# Shaping an antibody against a Chromobacterium chemotaxis protein

An arginine on one of the target's helices meets both acidic and basic side chains of the antibody's light chain. It belongs to a chemotaxis protein from Chromobacterium, shown here as what may be a single domain, and the binder is an antibody Fv. None of these binders has been made or assayed, so all structures and outcomes are computed.

Target: MDLEQELANHAELKQCLKEALSRQSGLDAEVVSRDDRCELGQWLHSHAKGAHGGLGILQTCISRHAMLHREAGQIARLINQRRFQEAARALDDDALDVAISAAASSIHLLRQAIDEDKPAST

Starting design: VH: QVQLQQSGPRLVRPSQTLSLTCAISGDSITSKFTYWSWIRQSPSRGLEWLGRTEVSLGQYNYYAVSVKSRITVNPDTSRNQFTLQLNSVTPEDTALYYCARIKRGPYGFSGETYWGQGTLVTVSS VL: QSALTQPASVSGSPGQSITISCTGTSSDVEHGIGQSWYQQHPDKAPKVLLYDVDKRASGVSSRFSGSKSGNTASLTISGLQAEDQADYHCSSYTESNQQVFGGGTKLTVL

Folding the sequences together gives this model.
């Protein structure tokens, strides 16, 4: 799993919402809103749980990643319903920015914890 | 360059199952952000979407309301192809059947679409 | 009984601009979440011209442009050429994961 690429993809999600709002174009709100319809989410719910389920930070990553998708999904649904003023206000609100930053920070901590959890070797 | 090669019977009797195959070359059925779709065309109804599948992060199928009770779209990752099964056909299912690939953005619905050559299927006794 | 209404035919002379309309319900067009246009020459499969309202597919001339306002999507072809003579189909994606099509428009270049 390329976690840096997935962080970059999720960091661009806000820009995707802004572009859709500007173009008044639709989004796949089901994909946007679910934490299990992206590569990071699939990895967190399956492989990471199996291999690193004992790390406390893993549950934090799952929770923050899900919150990011919920916040983004609410905005995508407003855009699809052509409730553009509400979508614009939601994009100006800190909630999505905080969710993106929190998810990114937790993934960085998870990477560090995975590296430190590796067996000592020569 | 993607190519979609369609195959299947061109004559089907009423009440039987219409079954068509779309073989993919130049792309993988598991490609991200890709819909694999079936659409048909008749003089009386024009173009009519039947269903689609997406298989990169699990299998997700979507079917047109008008055929939902009779249709199955099945991906086959080992053969890089997908099939249409339409049960209990009537003469009104006579049409030119297309498969199509839709490359969409990560969060978009529509995208660049490549259509197969089409297969004319006649439903009659 | 197409979900979207297009004129059955339009015509224009070489060099002119023409616009093909595509009208549907609020749920199919105004609140639709994806919109495409396809060109179909006789005995050929359709090919995409525009997707996501106004994005041109690879290799499609800038003479083709699209827009959407209210319940109507529009395809505009500027600088008509003889090879533009074809059938044109509009399509929309709905929030309920359906795709709907117009009845098609036959363009004649005179």
């Amino acid at each position: 799993m390329d976690l840096e690429q997935e962080l970059a993809n999720h960091a661009e999600l806000k820009q995707c919402l802004k572009e859709a709002l500007s173009r008044q174009s639709g989004l796949d709100a089901e994909v946007v809103s679910r934490d299990d319809r992206c590569e990071l989410g699939q990895w967190l719910h399956s492989h990471a749980k199996g291999a690193h389920g004992g790390l406390g930070i893993l549950q934090t990553c799952i929770s923050r990643h899900a919150m990011l998708h919920r916040e983004a999904g609410q905005i995508a649904r407003l855009i699809n319903q052509r409730r553009f003023q509400e979508a614009a206000r939601a994009l100006d609100d800190d909630a999505l920015d905080v969710a993106i930053s929190a998810a990114a920070s937790s993934i960085h901590l998870l990477r560090q914890a995975i590296d430190e959890d590796k067996p000592a070797s020569t | 360059q993607v190519q979609l090669q369609q195959s299947g019977p061109r004559l089907v009797r009423p009440s039987q199952t219409l079954s068509l195959t779309c073989a993919i070359s130049g792309d993988s059925i598991t490609s991200k952000f890709t819909y694999w779709s079936w659409i048909r065309q008749s003089p009386s109804r024009g173009l009519e979407w039947l269903g689609r599948t997406e298989v990169s992060l699990g299998q997700y199928n979507y079917y047109a309301v008008s055929v939902k009770s009779r249709i199955t779209v099945n991906p086959d990752t080992s053969r890089n192809q997908f099939t249409l099964q339409l049960n209990s056909v009537t003469p009104e299912d006579t049409a030119l059947y297309y498969c199509a690939r839709i490359k969409r953005g990560p969060y978009g619905f529509s995208g660049e679409t490549y259509w197969g050559q089409g297969t004319l299927v006649t439903v009659s006794s | 009984q197409s979900a979207l209404t297009q004129p059955a035919s339009v015509s224009g002379s070489p060099g002119q601009s023409i616009t093909i309309s595509c009208t549907g319900t609020s749920s199919d067009v105004e609140h639709g979440i994806g919109q495409s246009w396809y060109q179909q020459h006789p005995d050929k499969a359709p090919k995409v011209l525009l997707y996501d309202v106004d994005k041109r597919a690879s290799g499609v001339s800038s003479r083709f442009s699209g827009s959407k306002s209210g319940n109507t999507a529009s395809l505009t072809i500027s600088g008509l050429q003889a090879e533009d003579q074809a059938d044109y189909h509009c399509s929309s994606y709905t929030e309920s994961n359906q795709q709907v099509f117009g009845g098609g428009t036959k363009l004649t270049v005179l």

Numbering runs sequentially along each chain, with no antibody scheme. Binder residues are marked heavy or light, and all others belong to the target.

## 1. Heavy 57, 60 and 107, light 30

Problem: Heavy Leu57 lies against target Cys38, Glu39 and Gln42, heavy Tyr60 against Arg37, and light Glu30 against Arg82. Heavy Tyr107 covers Leu13, Cys16 and Val32. What follows from heavy Leu57Gly, Tyr60Asp and Tyr107Gly with light Glu30Asn?

Solution: The modelled interface deteriorates sharply, and no reliable pose emerges. Removing so much nonpolar surface is a likely cause, though no substitution can be singled out. The starting design stays.

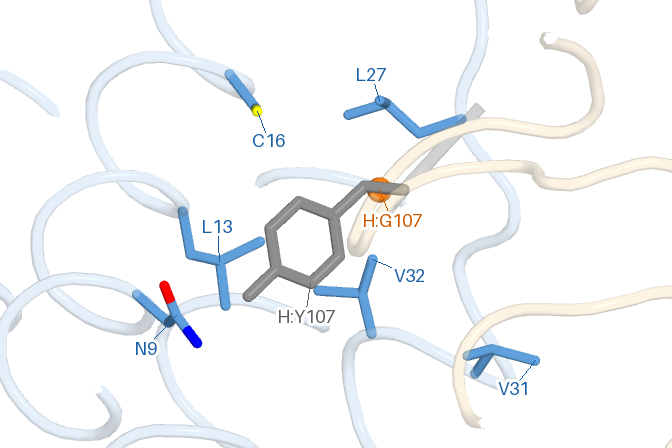
Heavy Tyr107Gly, with the old side chain in gray, the new residue in orange, and target residues including Leu13, Cys16 and Val32 in blue. The close-ups each come from a single predicted structure, whose polar contacts are dashed; the description keeps to bonds found in a majority of the models.

## 2. Heavy 32 and 57

Problem: Heavy Lys32 forms a salt bridge with target Glu39, which heavy Leu57 also touches. How do the amides of heavy Lys32Asn and Leu57Gln compare?

Solution: Computed binding is about level, and the variant is set aside. The asparagine hydrogen-bonds to Glu39, while the glutamine rests on Gln42 and Ser46. Contacts gained elsewhere may offset those lost.

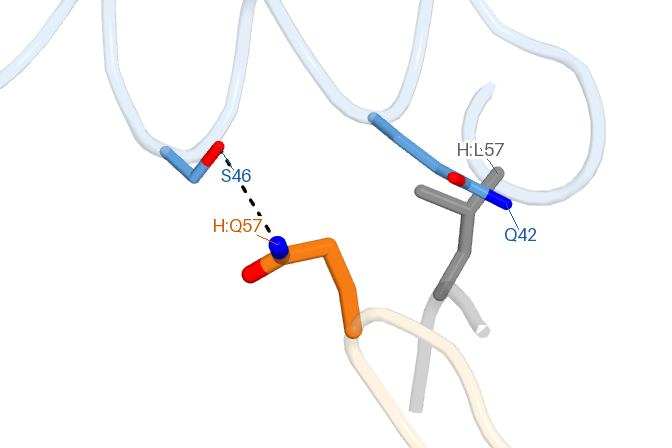
Heavy Leu57Gln beside target Gln42 and Ser46, with the old binder overlaid on the new pose.

## 3. Heavy 109, light 31

Problem: Heavy Phe109 leans on target Asp28, and light His31 on Arg82. What do heavy Phe109Pro and light His31Tyr do?

Solution: The predicted effect is roughly neutral, so neither is kept. In a shifted pose, the proline only grazes Asp28, while the tyrosine meets Gln24, Arg82 and Phe84 and pairs backbones with Gly26. Heavy Leu57 loses contacts, so gains and losses plausibly cancel.

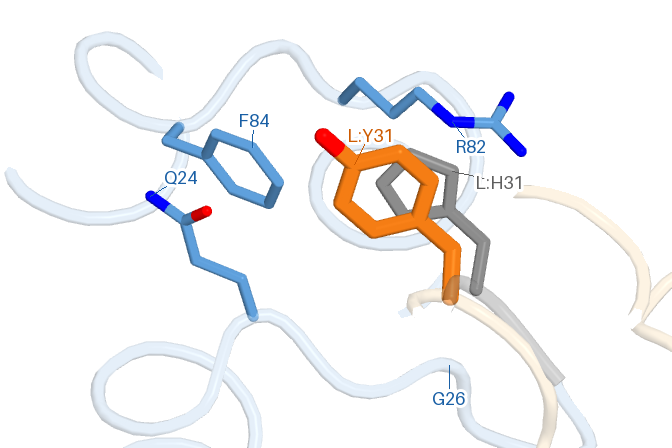
Light His31Tyr among target Gln24, Gly26, Arg82 and Phe84, with the old binder overlaid on the new pose.

## 4. Heavy 35 and 109

Problem: Heavy Tyr35 brushes target Asp28, the residue beneath heavy Phe109. What happens when heavy Tyr35Asp and Phe109Leu replace both rings?

Solution: The modelled interface improves, making this the best design so far. The leucine still rests on Asp28, and the new aspartate has no lasting target contact. These contacts do not explain the gain.

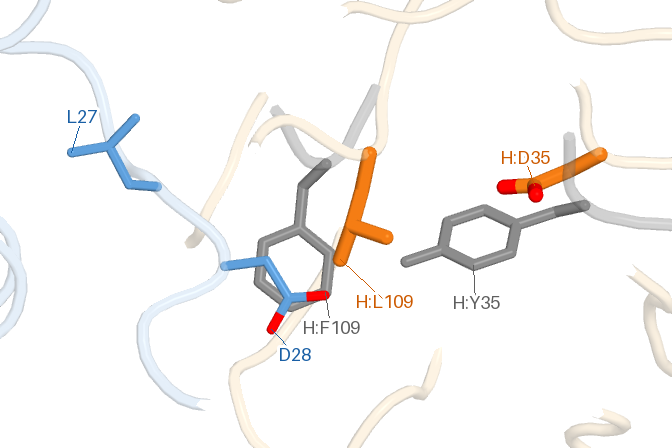
Heavy Phe109Leu and Tyr35Asp near target Leu27 and Asp28.

## 5. Heavy 57, 60 and 107, light 95

Problem: Heavy Leu57 and Tyr60 cover the stretch around target Arg37 and Cys38, heavy Tyr107 covers the Leu13 patch, and light Glu95 skims Asn80. How do heavy Leu57Val, Tyr60Ile and Tyr107Asn fare with light Glu95Asp?

Solution: Computed binding goes far down, and the variant, with no dependable pose, is dropped. A small polar asparagine probably suits that nonpolar patch poorly, although the other substitutions may contribute.

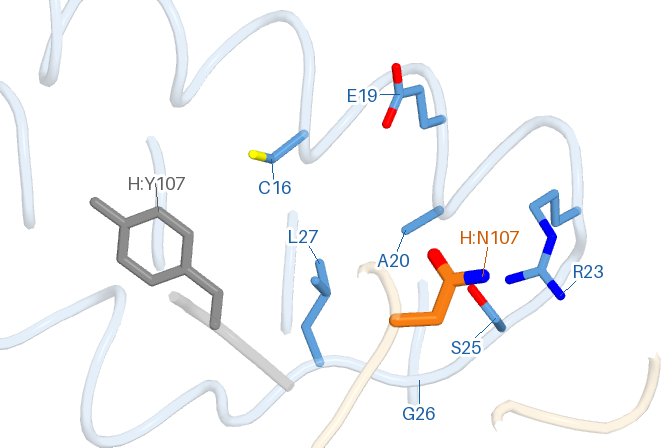
Heavy Tyr107Asn overlaid on the earlier pose, near target Cys16, Arg23 and Leu27.

## 6. Heavy 107, light 55

Problem: Heavy Tyr107Phe removes the hydroxyl from the ring on target Leu13, Cys16 and Val32. Light Lys55Tyr removes a positive charge lying against Arg23. What is the net effect?

Solution: The pair is predicted to diminish binding greatly and is discarded. With no trustworthy pose, contacts cannot show whether the missing hydroxyl or the new light-chain ring is responsible.

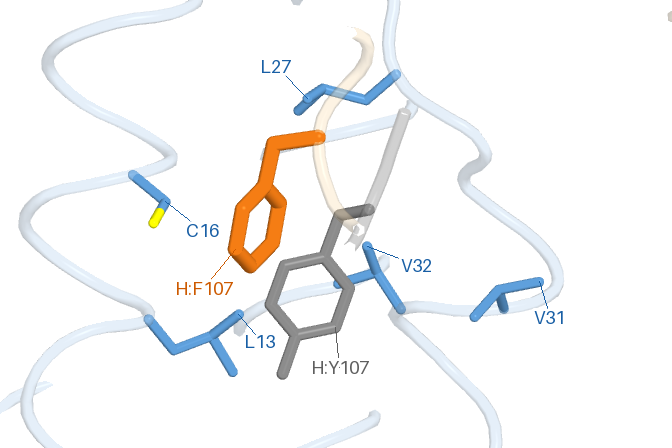
Heavy Tyr107Phe with target Leu13, Cys16, Leu27, Val31 and Val32.

## 7. Heavy 57 and 107, light 32 and 54

Problem: Heavy Leu57 touches target Gln42 and its neighbours, and heavy Tyr107 the nonpolar patch. Light Gly32 grazes Gly26, and light Asp54 pairs with Arg23. What comes of heavy Leu57Tyr and Tyr107Phe with light Gly32Ala and Asp54Glu?

Solution: The predicted effect is strongly negative, the pose is uncertain, and nothing is kept. Added bulk may crowd the interface, but the phenylalanine shared with the previous variant is also a suspect.

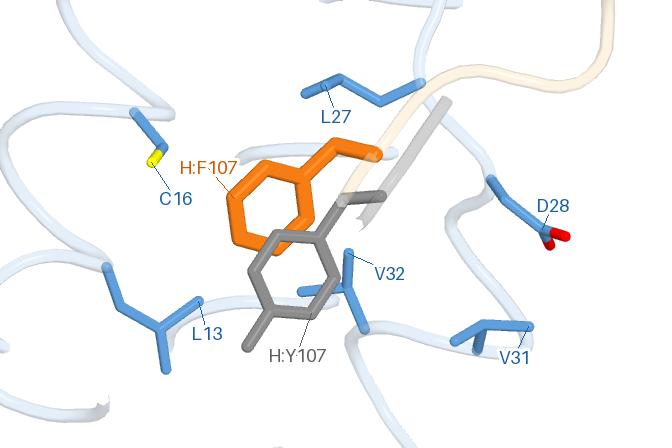
Heavy Tyr107Phe near target Leu13, Cys16, Asp28 and Val32.

## 8. Heavy 60 and 107

Problem: Heavy Tyr60 lies along target Arg37, and heavy Tyr107 over Leu13, Cys16 and Val32. With both positions still aromatic, how do heavy Tyr60His and Tyr107Phe perform?

Solution: The modelled interface deteriorates severely, leaving no credible pose, so both tyrosines stay. An aromatic ring alone seems insufficient at one or both positions.

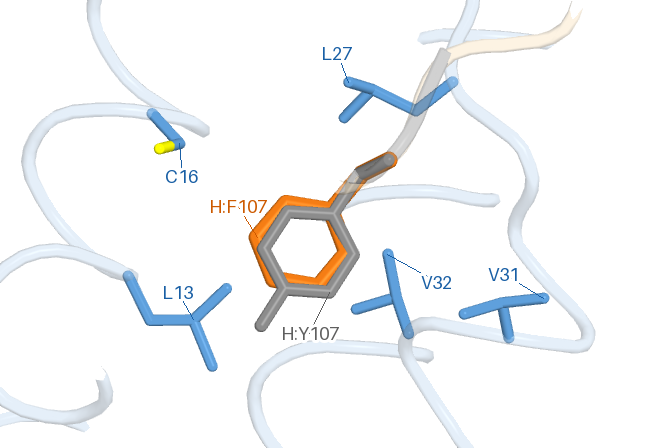
Heavy Tyr107Phe beside target Leu13, Cys16, Val31 and Val32.

## 9. Light 97

Problem: Light Asn97, in CDR-L3, only just reaches target Asp28. What does the extra methylene of light Asn97Gln change?

Solution: Computed binding goes up, and the substitution is carried forward. The glutamine hydrogen-bonds to target Asp28 and rests against it and target Glu30, while light His31 gains contact with Asn80. The longer side chain probably brings the amide within reach of the carboxylate.

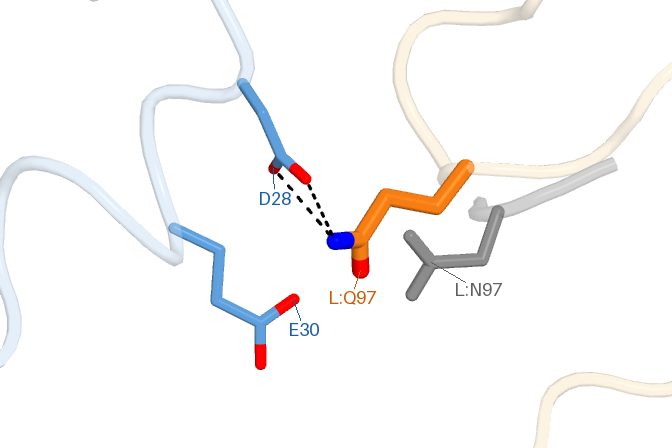
Light Asn97Gln with target Asp28 and Glu30.

## 10. Heavy 60, 107 and 108, light 30

Problem: Heavy Tyr60 now touches target Arg37 and hydrogen-bonds to Gln42. Heavy Tyr107 occupies its patch, heavy Gly108 skims Asp28, and light Glu30 meets Arg82. What results from heavy Tyr60Asp, Tyr107Gln and Gly108Ile with light Glu30Ser?

Solution: This variant is predicted to diminish binding drastically and is rejected. No pose is reliable, perhaps because both rings are gone and isoleucine restricts the CDR-H3 backbone.

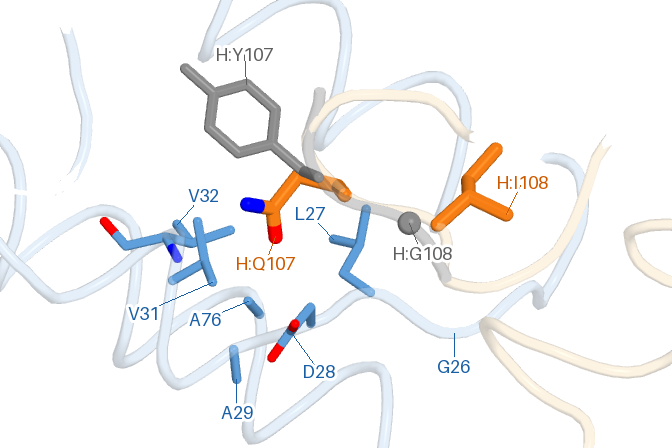
Heavy Tyr107Gln and Gly108Ile overlaid on the earlier pose, near target Leu27, Asp28, Val31 and Val32.

## 11. Heavy 106

Problem: Heavy Pro106, in CDR-H3, makes only glancing contact with target Val31. Does heavy Pro106Ile matter?

Solution: The predicted effect is negative, so proline stays. Isoleucine merely brushes Cys16, while neighbouring heavy Tyr107 trades Cys16 for Val31. Proline's rigidity may help position that tyrosine.

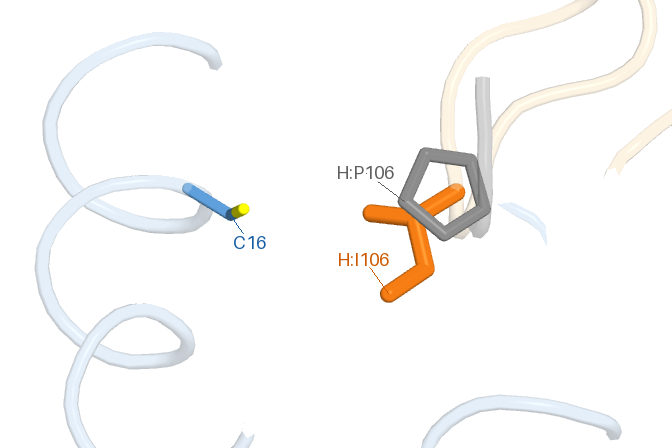
Heavy Pro106Ile near target Cys16.

## 12. Heavy 106 and 107, light 30 and 97

Problem: Heavy Pro106 grazes target Val31, beside heavy Tyr107 on the nonpolar patch. Light Glu30 touches Arg82, and light Gln97 hydrogen-bonds to Asp28. How do heavy Pro106Thr and Tyr107Phe combine with light Glu30Tyr and Gln97Leu?

Solution: Computed binding goes down, and the variant is not retained. Here the phenylalanine does hold the patch, so the hydroxyl is not essential for a pose. The threonine still grazes Val31, and light Tyr30 spreads over Gln24, Asn80, Arg82 and Phe84. The leucine cannot hydrogen-bond to Asp28, which may account for part of the decline.

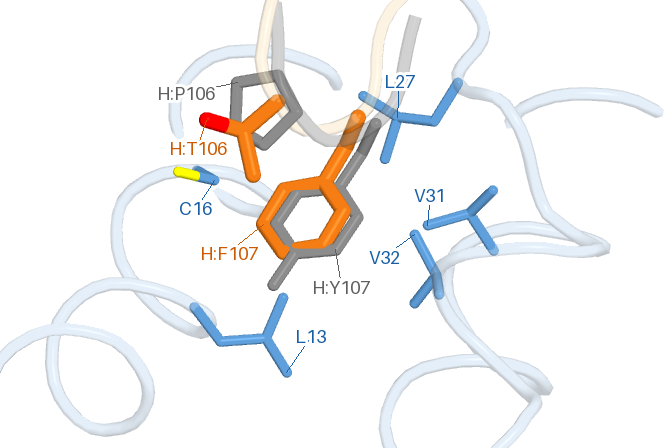
Heavy Tyr107Phe and Pro106Thr with target Leu13, Cys16, Val31 and Val32.

## 13. Light 54

Problem: Light Asp54, in CDR-L2, forms a salt bridge with target Arg23. What does light Asp54His do?

Solution: The modelled interface deteriorates, and aspartate remains. Histidine touches Arg23 and hydrogen-bonds to its backbone, but the salt bridge disappears, as does that of light Asp52. This arginine appears to need negative charge opposite it.

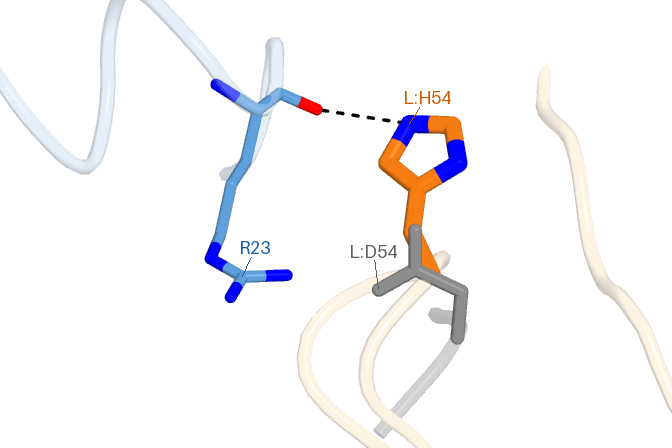
Light Asp54His beside target Arg23.

## 14. Heavy 57

Problem: Heavy Leu57, in CDR-H2, sits against target Cys38, Glu39 and Gln42, with a backbone hydrogen bond to Gln42. How does heavy Leu57His fare alone?

Solution: It is predicted to diminish binding, so leucine stays. Histidine keeps everything except the Cys38 contact. The glutamine variant also lost that contact without net cost, so the trouble may be the fit of a rigid ring.

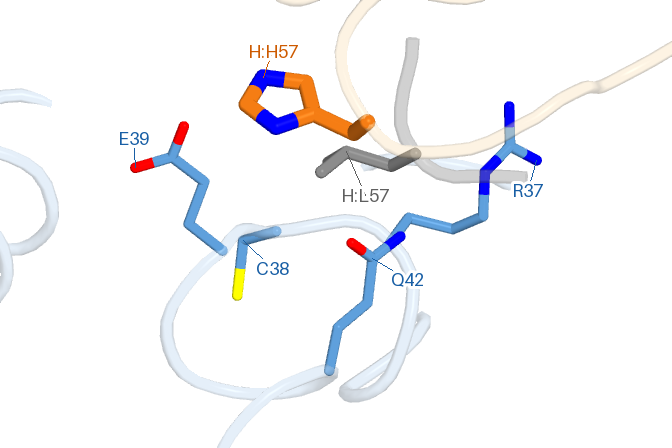
Heavy Leu57His with target Arg37, Cys38, Glu39 and Gln42.

## 15. Heavy 35 and 104, light 29 and 31

Problem: Heavy Asp35, heavy Arg104 and light Val29 have no persistent target contact, while light His31 rests on Asn80 and Gln81. What follows from heavy Asp35Ile and Arg104Lys with light Val29Gly and His31Tyr?

Solution: Together they are predicted to boost binding, and this becomes the best design so far. Of the new residues, only the glycine even skims the target, from Asn80 to Arg82. Elsewhere, heavy Tyr107 gains a hydrogen bond to the Asn9 backbone and heavy Tyr62 another to target Glu30, while light Gln97 loses some packing. The benefit may be indirect, through loop adjustment, and no single substitution can claim it.

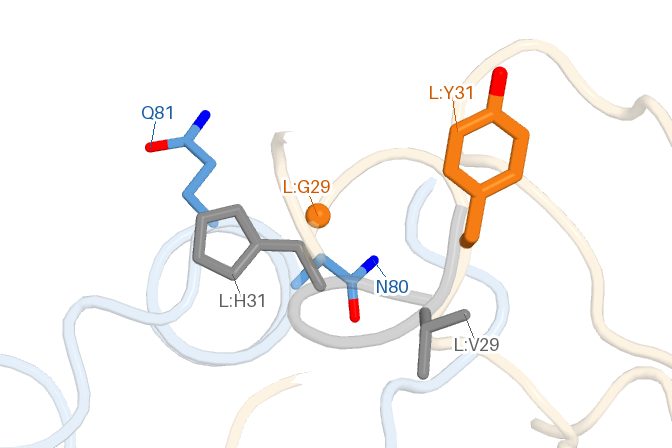
Light His31Tyr and Val29Gly near target Asn80 and Gln81, with the old binder overlaid on the new pose.

## 16. Heavy 33

Problem: Heavy Phe33, in CDR-H1, has no consistent contact with the target. What does the hydroxyl of heavy Phe33Tyr bring?

Solution: Computed binding is essentially unchanged, and phenylalanine stays. The tyrosine hydrogen-bonds to Glu6 and Asn9, but such bonds may only repay the cost of displacing water.

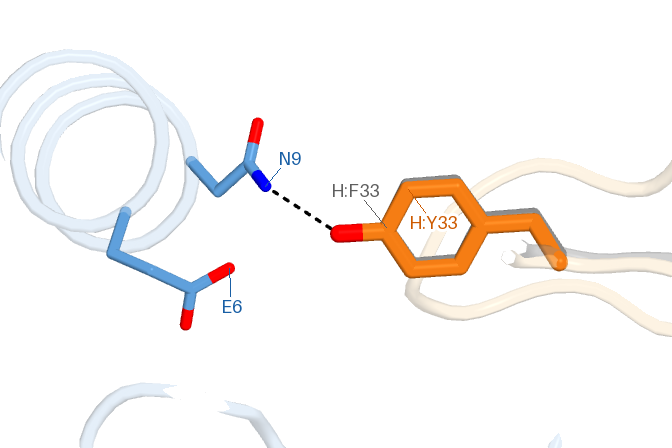
Heavy Phe33Tyr with target Glu6 and Asn9.

## 17. Heavy 60 and 109, light 29 and 32

Problem: Heavy Tyr60 lies on target Arg37, and heavy Leu109 on Asp28. Light Gly29 skims Asn80 to Arg82, and light Gly32 pairs backbones with Gly26. What do heavy Tyr60Arg and Leu109Asp do with light Gly29Pro and Gly32Ile?

Solution: The predicted effect is heavily negative, no convincing pose remains, and the variant is dropped. Both heavy substitutions would bring like charges together, and replacing the glycines may strain CDR-L1. Any of these could contribute.

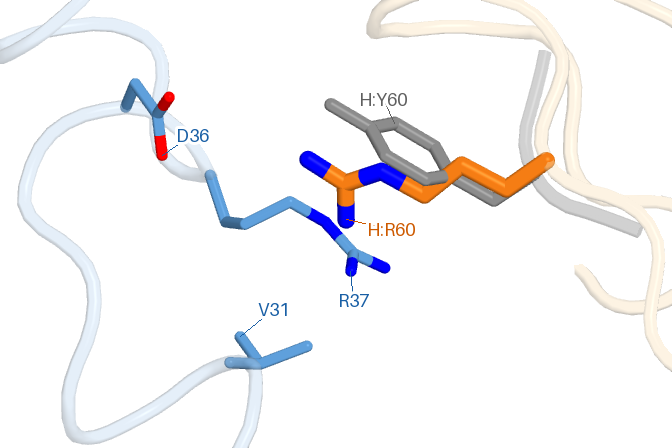
Heavy Tyr60Arg overlaid on the earlier pose, near target Val31, Asp36 and Arg37.

## What this target wants

The overall best is variant 15, with a confidently modelled interface and far better predicted binding than the start. It carries heavy Tyr35Ile, Arg104Lys and Phe109Leu, and light Val29Gly, His31Tyr and Asn97Gln.

Final design: VH: QVQLQQSGPRLVRPSQTLSLTCAISGDSITSKFTIWSWIRQSPSRGLEWLGRTEVSLGQYNYYAVSVKSRITVNPDTSRNQFTLQLNSVTPEDTALYYCARIKKGPYGLSGETYWGQGTLVTVSS VL: QSALTQPASVSGSPGQSITISCTGTSSDGEYGIGQSWYQQHPDKAPKVLLYDVDKRASGVSSRFSGSKSGNTASLTISGLQAEDQADYHCSSYTESQQQVFGGGTKLTVL

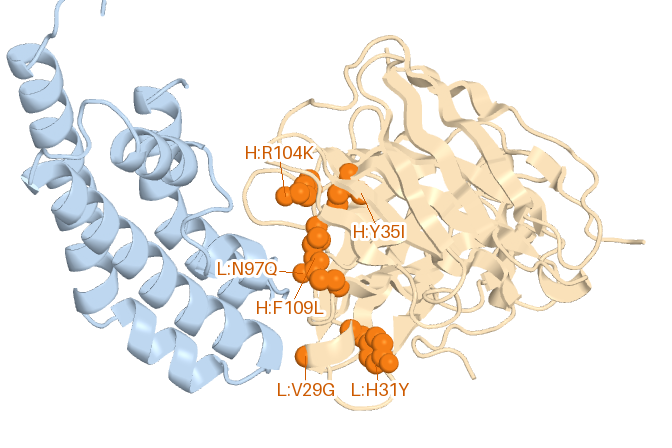
The final complex, with the target pale blue, the binder pale orange, and side chains that differ from the start as orange spheres.

The predictions favor tyrosine at heavy 107, with its ring on target Leu13, Cys16 and Val32, its hydroxyl at the Asn9 backbone, and its own backbone paired with target Asp28. Every variant replacing it has lower computed binding, although none changes it alone. Proline at heavy 106 appears to support it.

Around that centre, the predictions favor aspartates at light 52 and 54 facing Arg23, and glutamine at light 97 reaching target Asp28. Leucine at heavy 57 suits the surface of Cys38, Glu39 and Gln42. Tyrosine at heavy 60, leucine at heavy 109 and glycines at light 29 and 32 are also favored, on evidence from combined substitutions only.

The models argue against stripping the nonpolar contacts, putting a ring at heavy 57, removing the acid at light 54, or placing like charges at heavy 60 and 109 opposite target Arg37 and Asp28. An added hydrogen bond does not by itself raise predicted binding.